The surface that the binder covers is made of a helical patch rich in arginine, a group of largely hydrophobic strand residues beside it, and a loop carrying a proline and a phenylalanine. It belongs to a Brevibacterium protein annotated as a microcin J25-processing protein McjB C-terminal domain-containing protein, of which the sequence here may be one domain. The binder is a nanobody of 126 residues. Every structure is modelled, and every outcome is a prediction from that model rather than a measurement.

Target sequence: MLIQLTVRVASIIQRRDSARLRELLTTIACRARPAAYEETNAIKEQVLTASPECRGNDACLTRSITIALLCRLRGRWPSWCVGVSLTPPFTAHAWVEAEDRVVEDILLVGDYRTFYKVEAGRSSRSAARP

Starting nanobody: EVQLVESGGGLVQPGGSLRLSCAASGRTESILYMAWFRQAPGQEREFVAGIGPYGPSALYADSVRGRFTNSRDNSKNTLYLQMNSLRAEDTAVYYCAAILKLYSIVFFNPESYDYWGQGTLVTVSS

Backbone model:
Amino acid sequence: MLIQLTVRVASIIQRRDSARLRELLTTIACRARPAAYEETNAIKEQVLTASPECRGNDACLTRSITIALLCRLRGRWPSWCVGVSLTPPFTAHAWVEAEDRVVEDILLVGDYRTFYKVEAGRSSRSAARP
Amino acid sequence: EVQLVESGGGLVQPGGSLRLSCAASGRTESILYMAWFRQAPGQEREFVAGIGPYGPSALYADSVRGRFTNSRDNSKNTLYLQMNSLRAEDTAVYYCAAILKLYSIVFFNPESYDYWGQGTLVTVSS
């Protein structure tokens, strides 16, 4: 199954340190266009239906990477985000956004602080400060 | 690999102040989060304060909120802890720690941290 294989790939690559993971996902995203919210949300629902291991509170890396990779297979990429819950016990989270909206909202409660995002490479945000 | 070196510990009277520094070297671009922990004799290491590389991401233990201020100089890869209004119960060895991996992070849990410094002793005594 495509979803099951993608979950396995995500579970392997999530073990890299944050810089290596960010570089890998950036490379994967570099030729993709931004994903639409509705399509990303549909893919999220498919992942949650097909993979019990993606439903847990501690599965946020595997789940968010799986969703992003499935979008990439369709030539799209959502914003893949890493941050922290500002509510004790201050856990790290990874999630996806599309059209500036959080797609994976089941585990995002209260205030969050984003550390970084991996954006689609064909984004209008490609202009960089010198 | 990341190396962390703490400095600034010492002896201070109650109500006094100290500033700790933690210089990071090596693969510092890989650091997701840096934090201070402390350990008094016979106690487990406890989270004190931490900060990430982007924006105001400071976290504080309740026991130090309002007295300690965390800051980070990204250009020098250095984490600072300004400790004011020190109390005898703040006596401990203070450790700098860094997270590089995203897997299973709870920021207050020492097991989430990949690299540790050797520690600097802070003694608050009359």

Numbering runs sequentially along each chain and follows no antibody scheme. At the start, the nanobody's CDR3 makes backbone hydrogen bonds from Leu100, Ile105 and Phe107 to target Ser18, Ala92 and Phe90, respectively. Side chains from CDR1 and CDR2 gather around target Phe115.

The binder bearing Y54D is predicted to stick to the target about as well as the starting design. In CDR2, Tyr54 hydrogen-bonds to target Arg22 and lies against target Phe115. Aspartate forms a salt bridge with that arginine but gives up the ring contact, while binder Pro53 comes against Phe115. The gains and the loss may cancel, and the mutation is not kept.

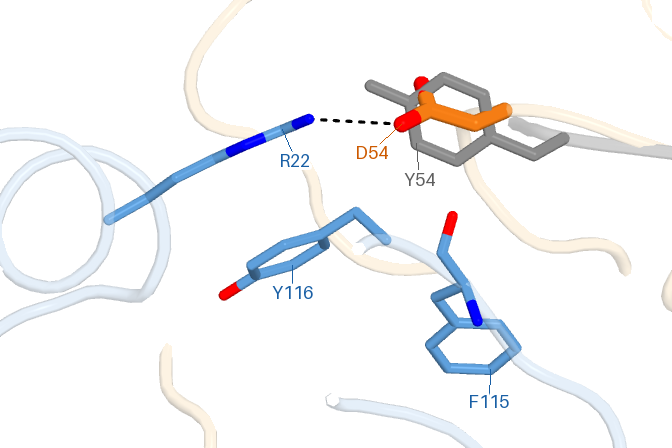
Y54D beside target Arg22, Phe115 and Tyr116, with the old side chain in gray, the new one in orange and target residues in blue. Each close-up shows one of several predicted models, with close polar atoms joined by dashes; the discussion ignores those that don't recur across predictions.

Binding after L102Y is predicted to deteriorate sharply from the start. Leu102 of CDR3 sits among target Ser18, Leu61 and Val82. The tyrosine version cannot be placed reliably on the target, so there are no new contacts to interpret. A bulky ring with a polar tip plausibly does not fit this mostly aliphatic site, and leucine stays.

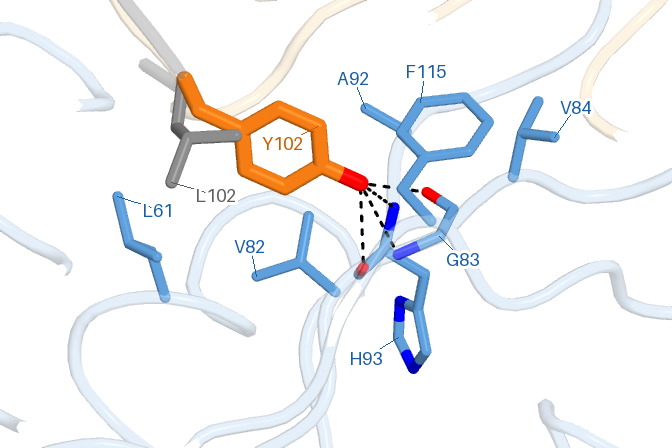
L102Y with target residues including Leu61, Val82, Val84 and Ala92.

L100V: predicted binding improves over the starting design. This CDR3 position keeps its backbone hydrogen bonding to target Ser18, and valine adds a contact with target Asp17, which binder Lys101 gives up. The shorter, beta-branched side chain may fit better where the two backbones approach each other. This becomes the best design so far, and Val100 is carried forward.

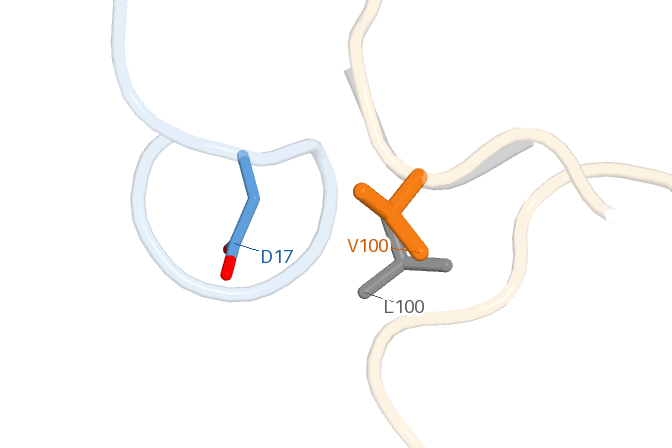
L100V next to target Asp17.

The binder bearing L102I is expected to hold the target less well than the best design so far. Isoleucine still meets target Ser18, Leu61 and Val82, but misses Leu21, which leucine reaches in this background. Binder Val100 also loses part of its hydrogen bonding to Ser18. Since the two side chains are isomers, the site appears to select for shape as well as hydrophobicity.

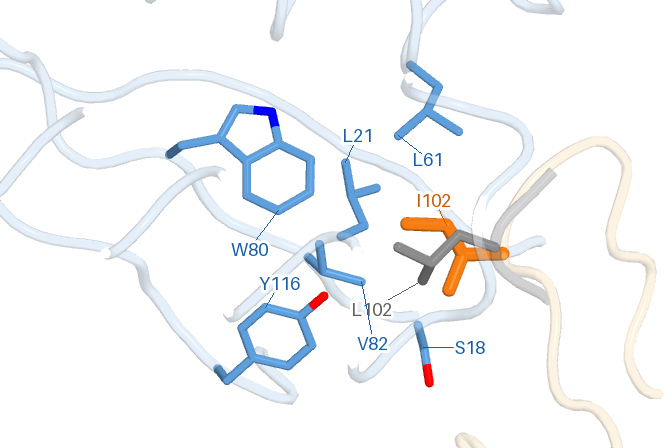
L102I among target Ser18, Leu21, Leu61, Trp80, Val82 and Tyr116.

Modelled binding deteriorates after L59N. Both side chains at this CDR2 position touch target Phe90, but a polar amide is probably a poorer partner for the ring. Elsewhere, binder Tyr54 leaves target Phe115 and Tyr116, and binder Ser57 leaves Phe115. New contacts from binder Ser30, Phe47 and Pro53 to target Asp17, Phe90 and Phe115, respectively, apparently do not compensate.

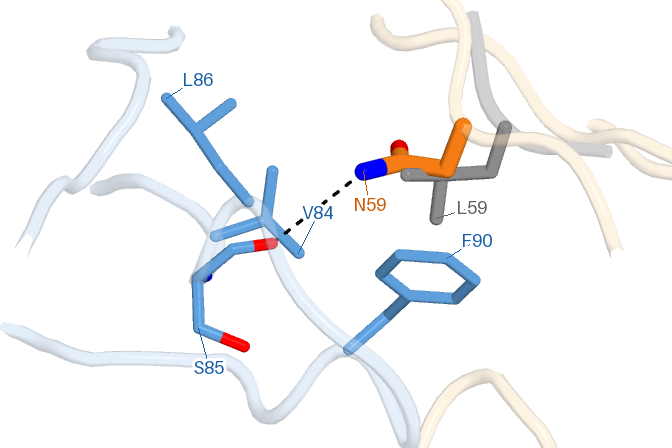
L59N near target Val84, Ser85, Leu86 and Phe90.

Y54R: computed binding weakens against the best design so far. Binder Tyr54 hydrogen-bonds to target Arg22 and rests on target Phe115 and Tyr116. Arginine loses these interactions and puts a positive charge close to Arg22, while binder Leu102 slips off target Val82. Charge may explain why aspartate is tolerated here and arginine is not, as only aspartate offers an attraction in return for the ring.

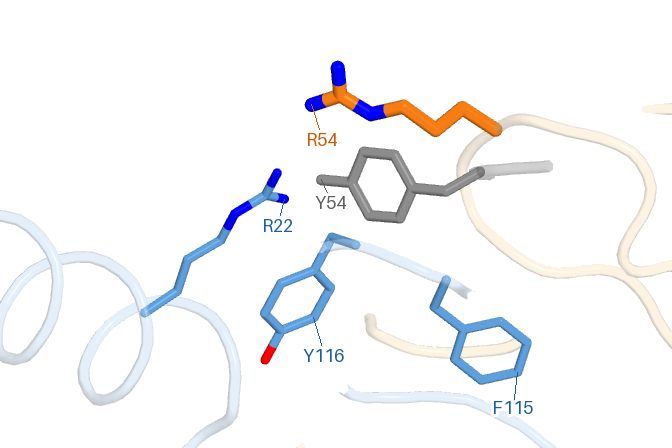
Y54R facing target Arg22, Phe115 and Tyr116.

The binder bearing Y33S and V100K is predicted to stick less well than the best design so far. In CDR1, Tyr33 leans on target Phe115, whereas serine has no lasting contact. Lys100 retains valine's contacts with target Asp17 and Ser18. Binder Leu32 and Ser57 also leave Phe115, although Pro53 arrives there and other contacts form with target Phe90 and Arg113. Thinner packing around Phe115 is a plausible cause, but the effects of the two mutations cannot be separated, and neither is kept.

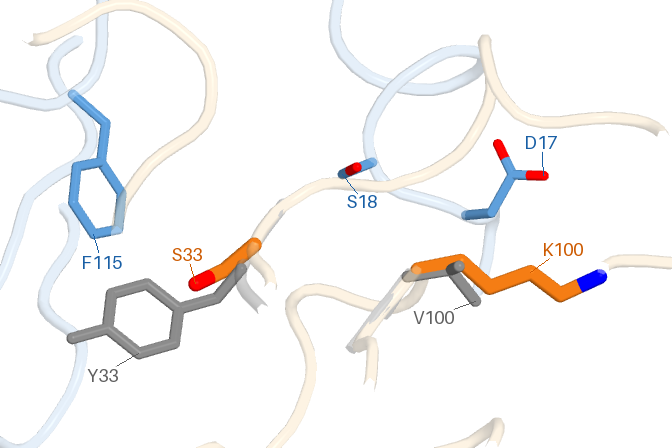
V100K and Y33S with target Asp17, Ser18 and Phe115.

After I105M, binding is expected to deteriorate. Methionine preserves this CDR3 position's backbone hydrogen bond and packing with target Ala92 and extends to target His93, while binder Phe107 loses touch with target Thr91. The extra reach brings no net benefit, perhaps because a flexible, unbranched side chain steadies the loop less well than a beta-branched one.

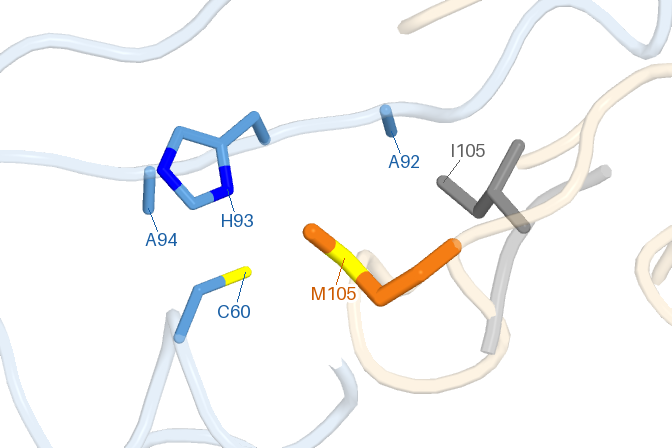
I105M near target Cys60, Ala92, His93 and Ala94.

L32F with G52S: predicted binding improves over the best design so far. Leu32 in CDR1 touches only target Phe115, whereas phenylalanine spans target Ser18, Val82, Phe115 and Tyr116. In CDR2, Ser52 meets Phe115 where glycine had no consistent contact. Fuller coverage of this hydrophobic patch seems to outweigh the loss of the hydrogen bond from binder Tyr54 to target Arg22. The gain belongs to the pair, and both mutations are carried forward.

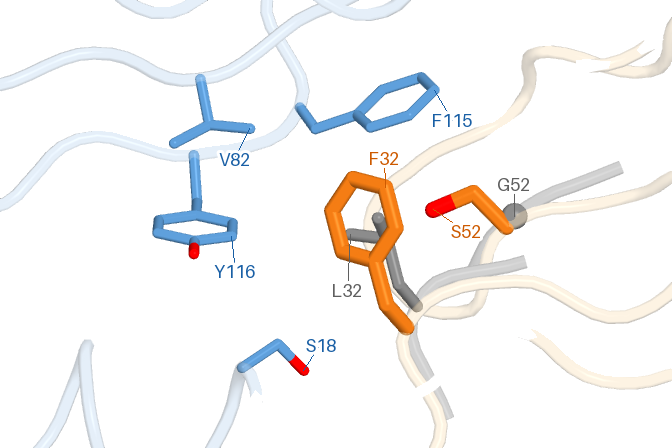
L32F and G52S with target Ser18, Val82, Phe115 and Tyr116.

The binder bearing F107I is modelled as binding more weakly than the best design so far. Phe107 of CDR3 lies across target Val84, Phe90, Thr91, Ala92 and Phe115. Isoleucine keeps the backbone hydrogen bond to Phe90 but covers only Val84 and Phe90, which suggests that it underfills a site suited to a broad ring. Hydrogen bonding to target Arg113 also shifts from binder Pro56 to Ser57.

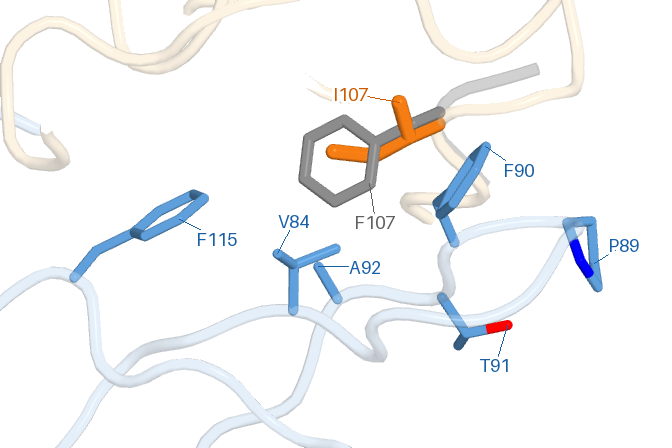
F107I among target Val84, Pro89, Phe90, Thr91, Ala92 and Phe115.

Predicted binding remains comparable after K101Q. Lys101 in CDR3 only grazes the target from Arg15 to Ser18, and glutamine likewise just brushes Arg15 and Asp17. Removing a positive charge near the target's arginines seems to achieve little by itself, and the mutation is not adopted.

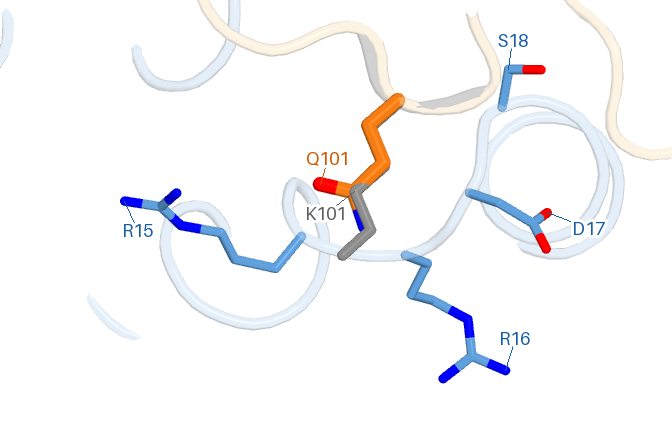
K101Q alongside target Arg15, Arg16, Asp17 and Ser18.

K101Y: computed binding improves over the best design so far. Tyrosine settles against target Arg16 and Asp17, where lysine made only glancing contact. Its flat ring probably gives these residues a surface to rest on that neither lysine nor glutamine provides. Although binder Leu102 loses its contact with target Val82, Tyr101 is carried forward.

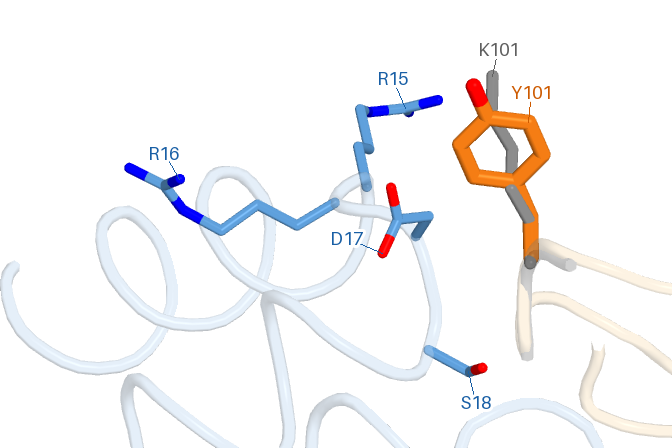
K101Y alongside target Arg15, Arg16, Asp17 and Ser18.

The binder bearing I105V is predicted to stick about as well as the best design so far. Valine keeps both the backbone hydrogen bond and the packing with target Ala92, and binder Tyr103 gains a contact with target Arg15. Together with the methionine result, this suggests that beta-branching matters more here than length. Ile105 stays.

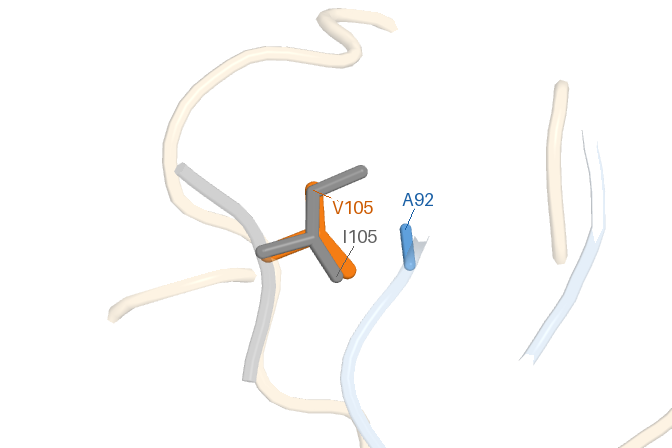
I105V next to target Ala92.

Binding after F107Y is expected to deteriorate. Tyrosine holds on to target Val84, Phe90, Thr91 and Ala92 and keeps the backbone hydrogen bond, but like isoleucine it loses target Phe115. The added hydroxyl may be hard to accommodate in these nonpolar surroundings, nudging the ring out of place.

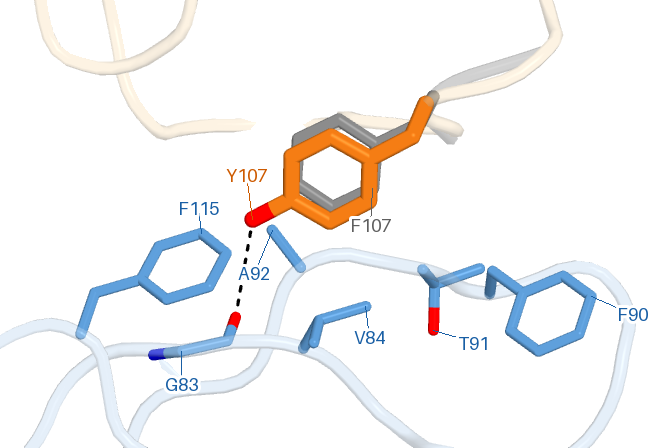
F107Y among target Gly83, Val84, Phe90, Thr91, Ala92 and Phe115.

F32L with Y101T: predicted binding falls far below that of the best design so far. Leu32 retains target Phe115 but not Ser18, Val82 or Tyr116, and Thr101 merely skims target Asp17 and Ser18 in place of tyrosine's packing on Arg16 and Asp17. Binder Leu102 and Tyr103 pick up target Val82 and Gln14, respectively. Removing both rings probably explains the size of the drop, though the share of each is unknown.

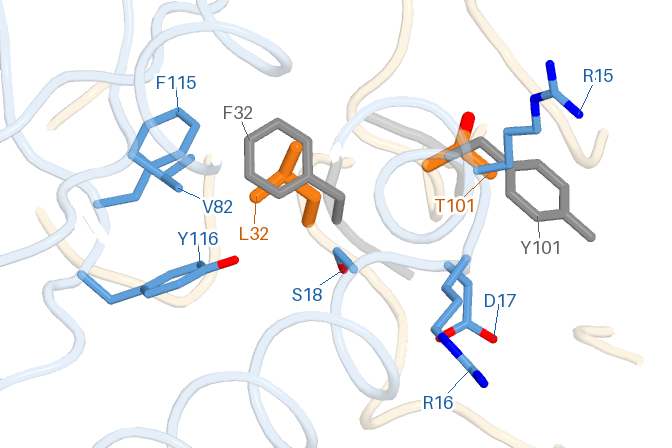
F32L and Y101T with target Arg15 to Ser18, Val82, Phe115 and Tyr116.

The binder bearing V106I is expected to hold the target about as well as the best design so far. Either side chain at this CDR3 position rests on target Pro89. The extra carbon finds no new partner, and valine is retained.

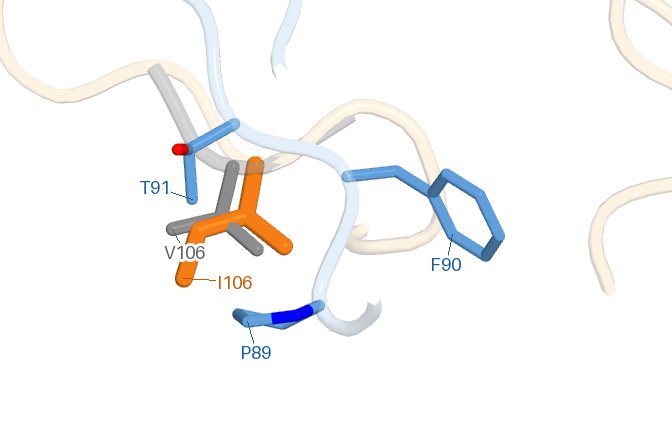
V106I beside target Pro89, Phe90 and Thr91.

Modelled binding remains comparable after V106W. Tryptophan keeps the contact with target Pro89 and also reaches target Thr91. That so large a side chain makes little difference suggests a position at the open rim of the interface. Val106 stays.

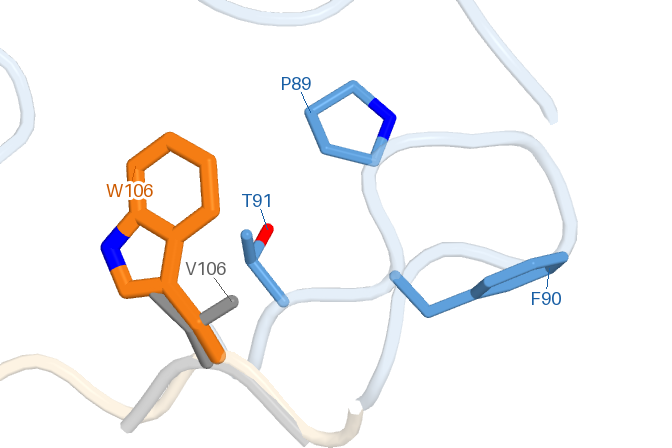
V106W beside target Pro89, Phe90 and Thr91.

F32V with L59V: predicted binding deteriorates versus the best design so far. Val32 scarcely reaches target Ser18 and Phe115 and loses Val82 and Tyr116, while Val59 still meets target Phe90. Binder Phe107 leaves target Thr91, although binder Ser30, Leu102 and Tyr103 gain contacts with target Asp17, Val82 and Arg15. The contacts point toward the missing ring at position 32, but a cost from shortening Leu59 cannot be excluded. Neither mutation is kept.

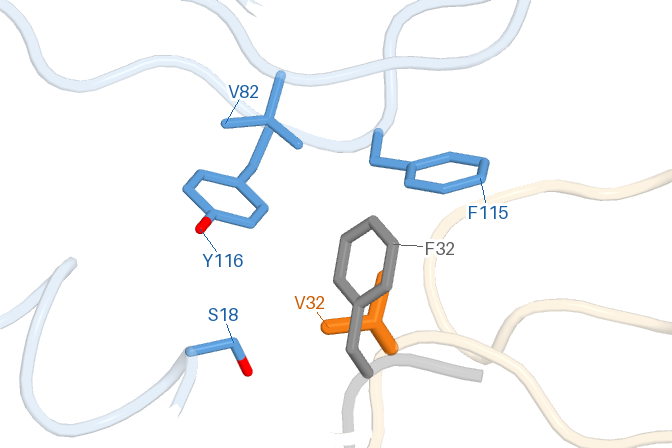
F32V with target Ser18, Val82, Phe115 and Tyr116.

The best design overall carries L32F, G52S, L100V and K101Y. It is predicted to bind far better than the starting nanobody, and its interface is modelled with confidence.

Final sequence: EVQLVESGGGLVQPGGSLRLSCAASGRTESIFYMAWFRQAPGQEREFVAGISPYGPSALYADSVRGRFTNSRDNSKNTLYLQMNSLRAEDTAVYYCAAIVYLYSIVFFNPESYDYWGQGTLVTVSS

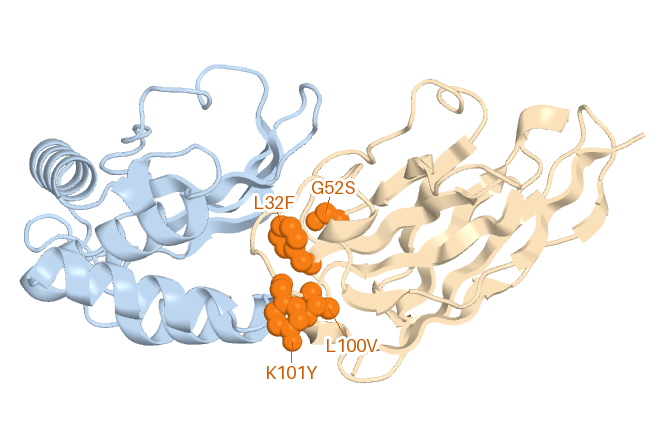
The whole final complex, with the target in pale blue, the binder in pale orange and the side chains that differ from the start as orange spheres.

Against this target, the predictions favor a CDR3 whose backbone hydrogen-bonds to target Ser18, Phe90 and Ala92, supported by closely fitting hydrophobic side chains. On the binder, that means valine at 100, leucine at 102, isoleucine or valine at 105, and phenylalanine at 107. They also favor aromatic rings where smaller or more flexible residues make little contact: Tyr101 against target Arg16 and Asp17, and Phe32, introduced together with Ser52, over the patch around target Phe115. Binder Tyr33 and Tyr54 complete the cover of that patch, and Leu59 gives target Phe90 a nonpolar partner. Binder position 106 is permissive, accepting valine, isoleucine or tryptophan.

The predictions argue most strongly against tyrosine at binder position 102 and against losing the rings at 32 and 101 together. They also disfavor isoleucine at 102, methionine at 105, a smaller or hydroxyl-bearing side chain at 107, a polar amide at 59, and a positive charge at 54 next to target Arg22.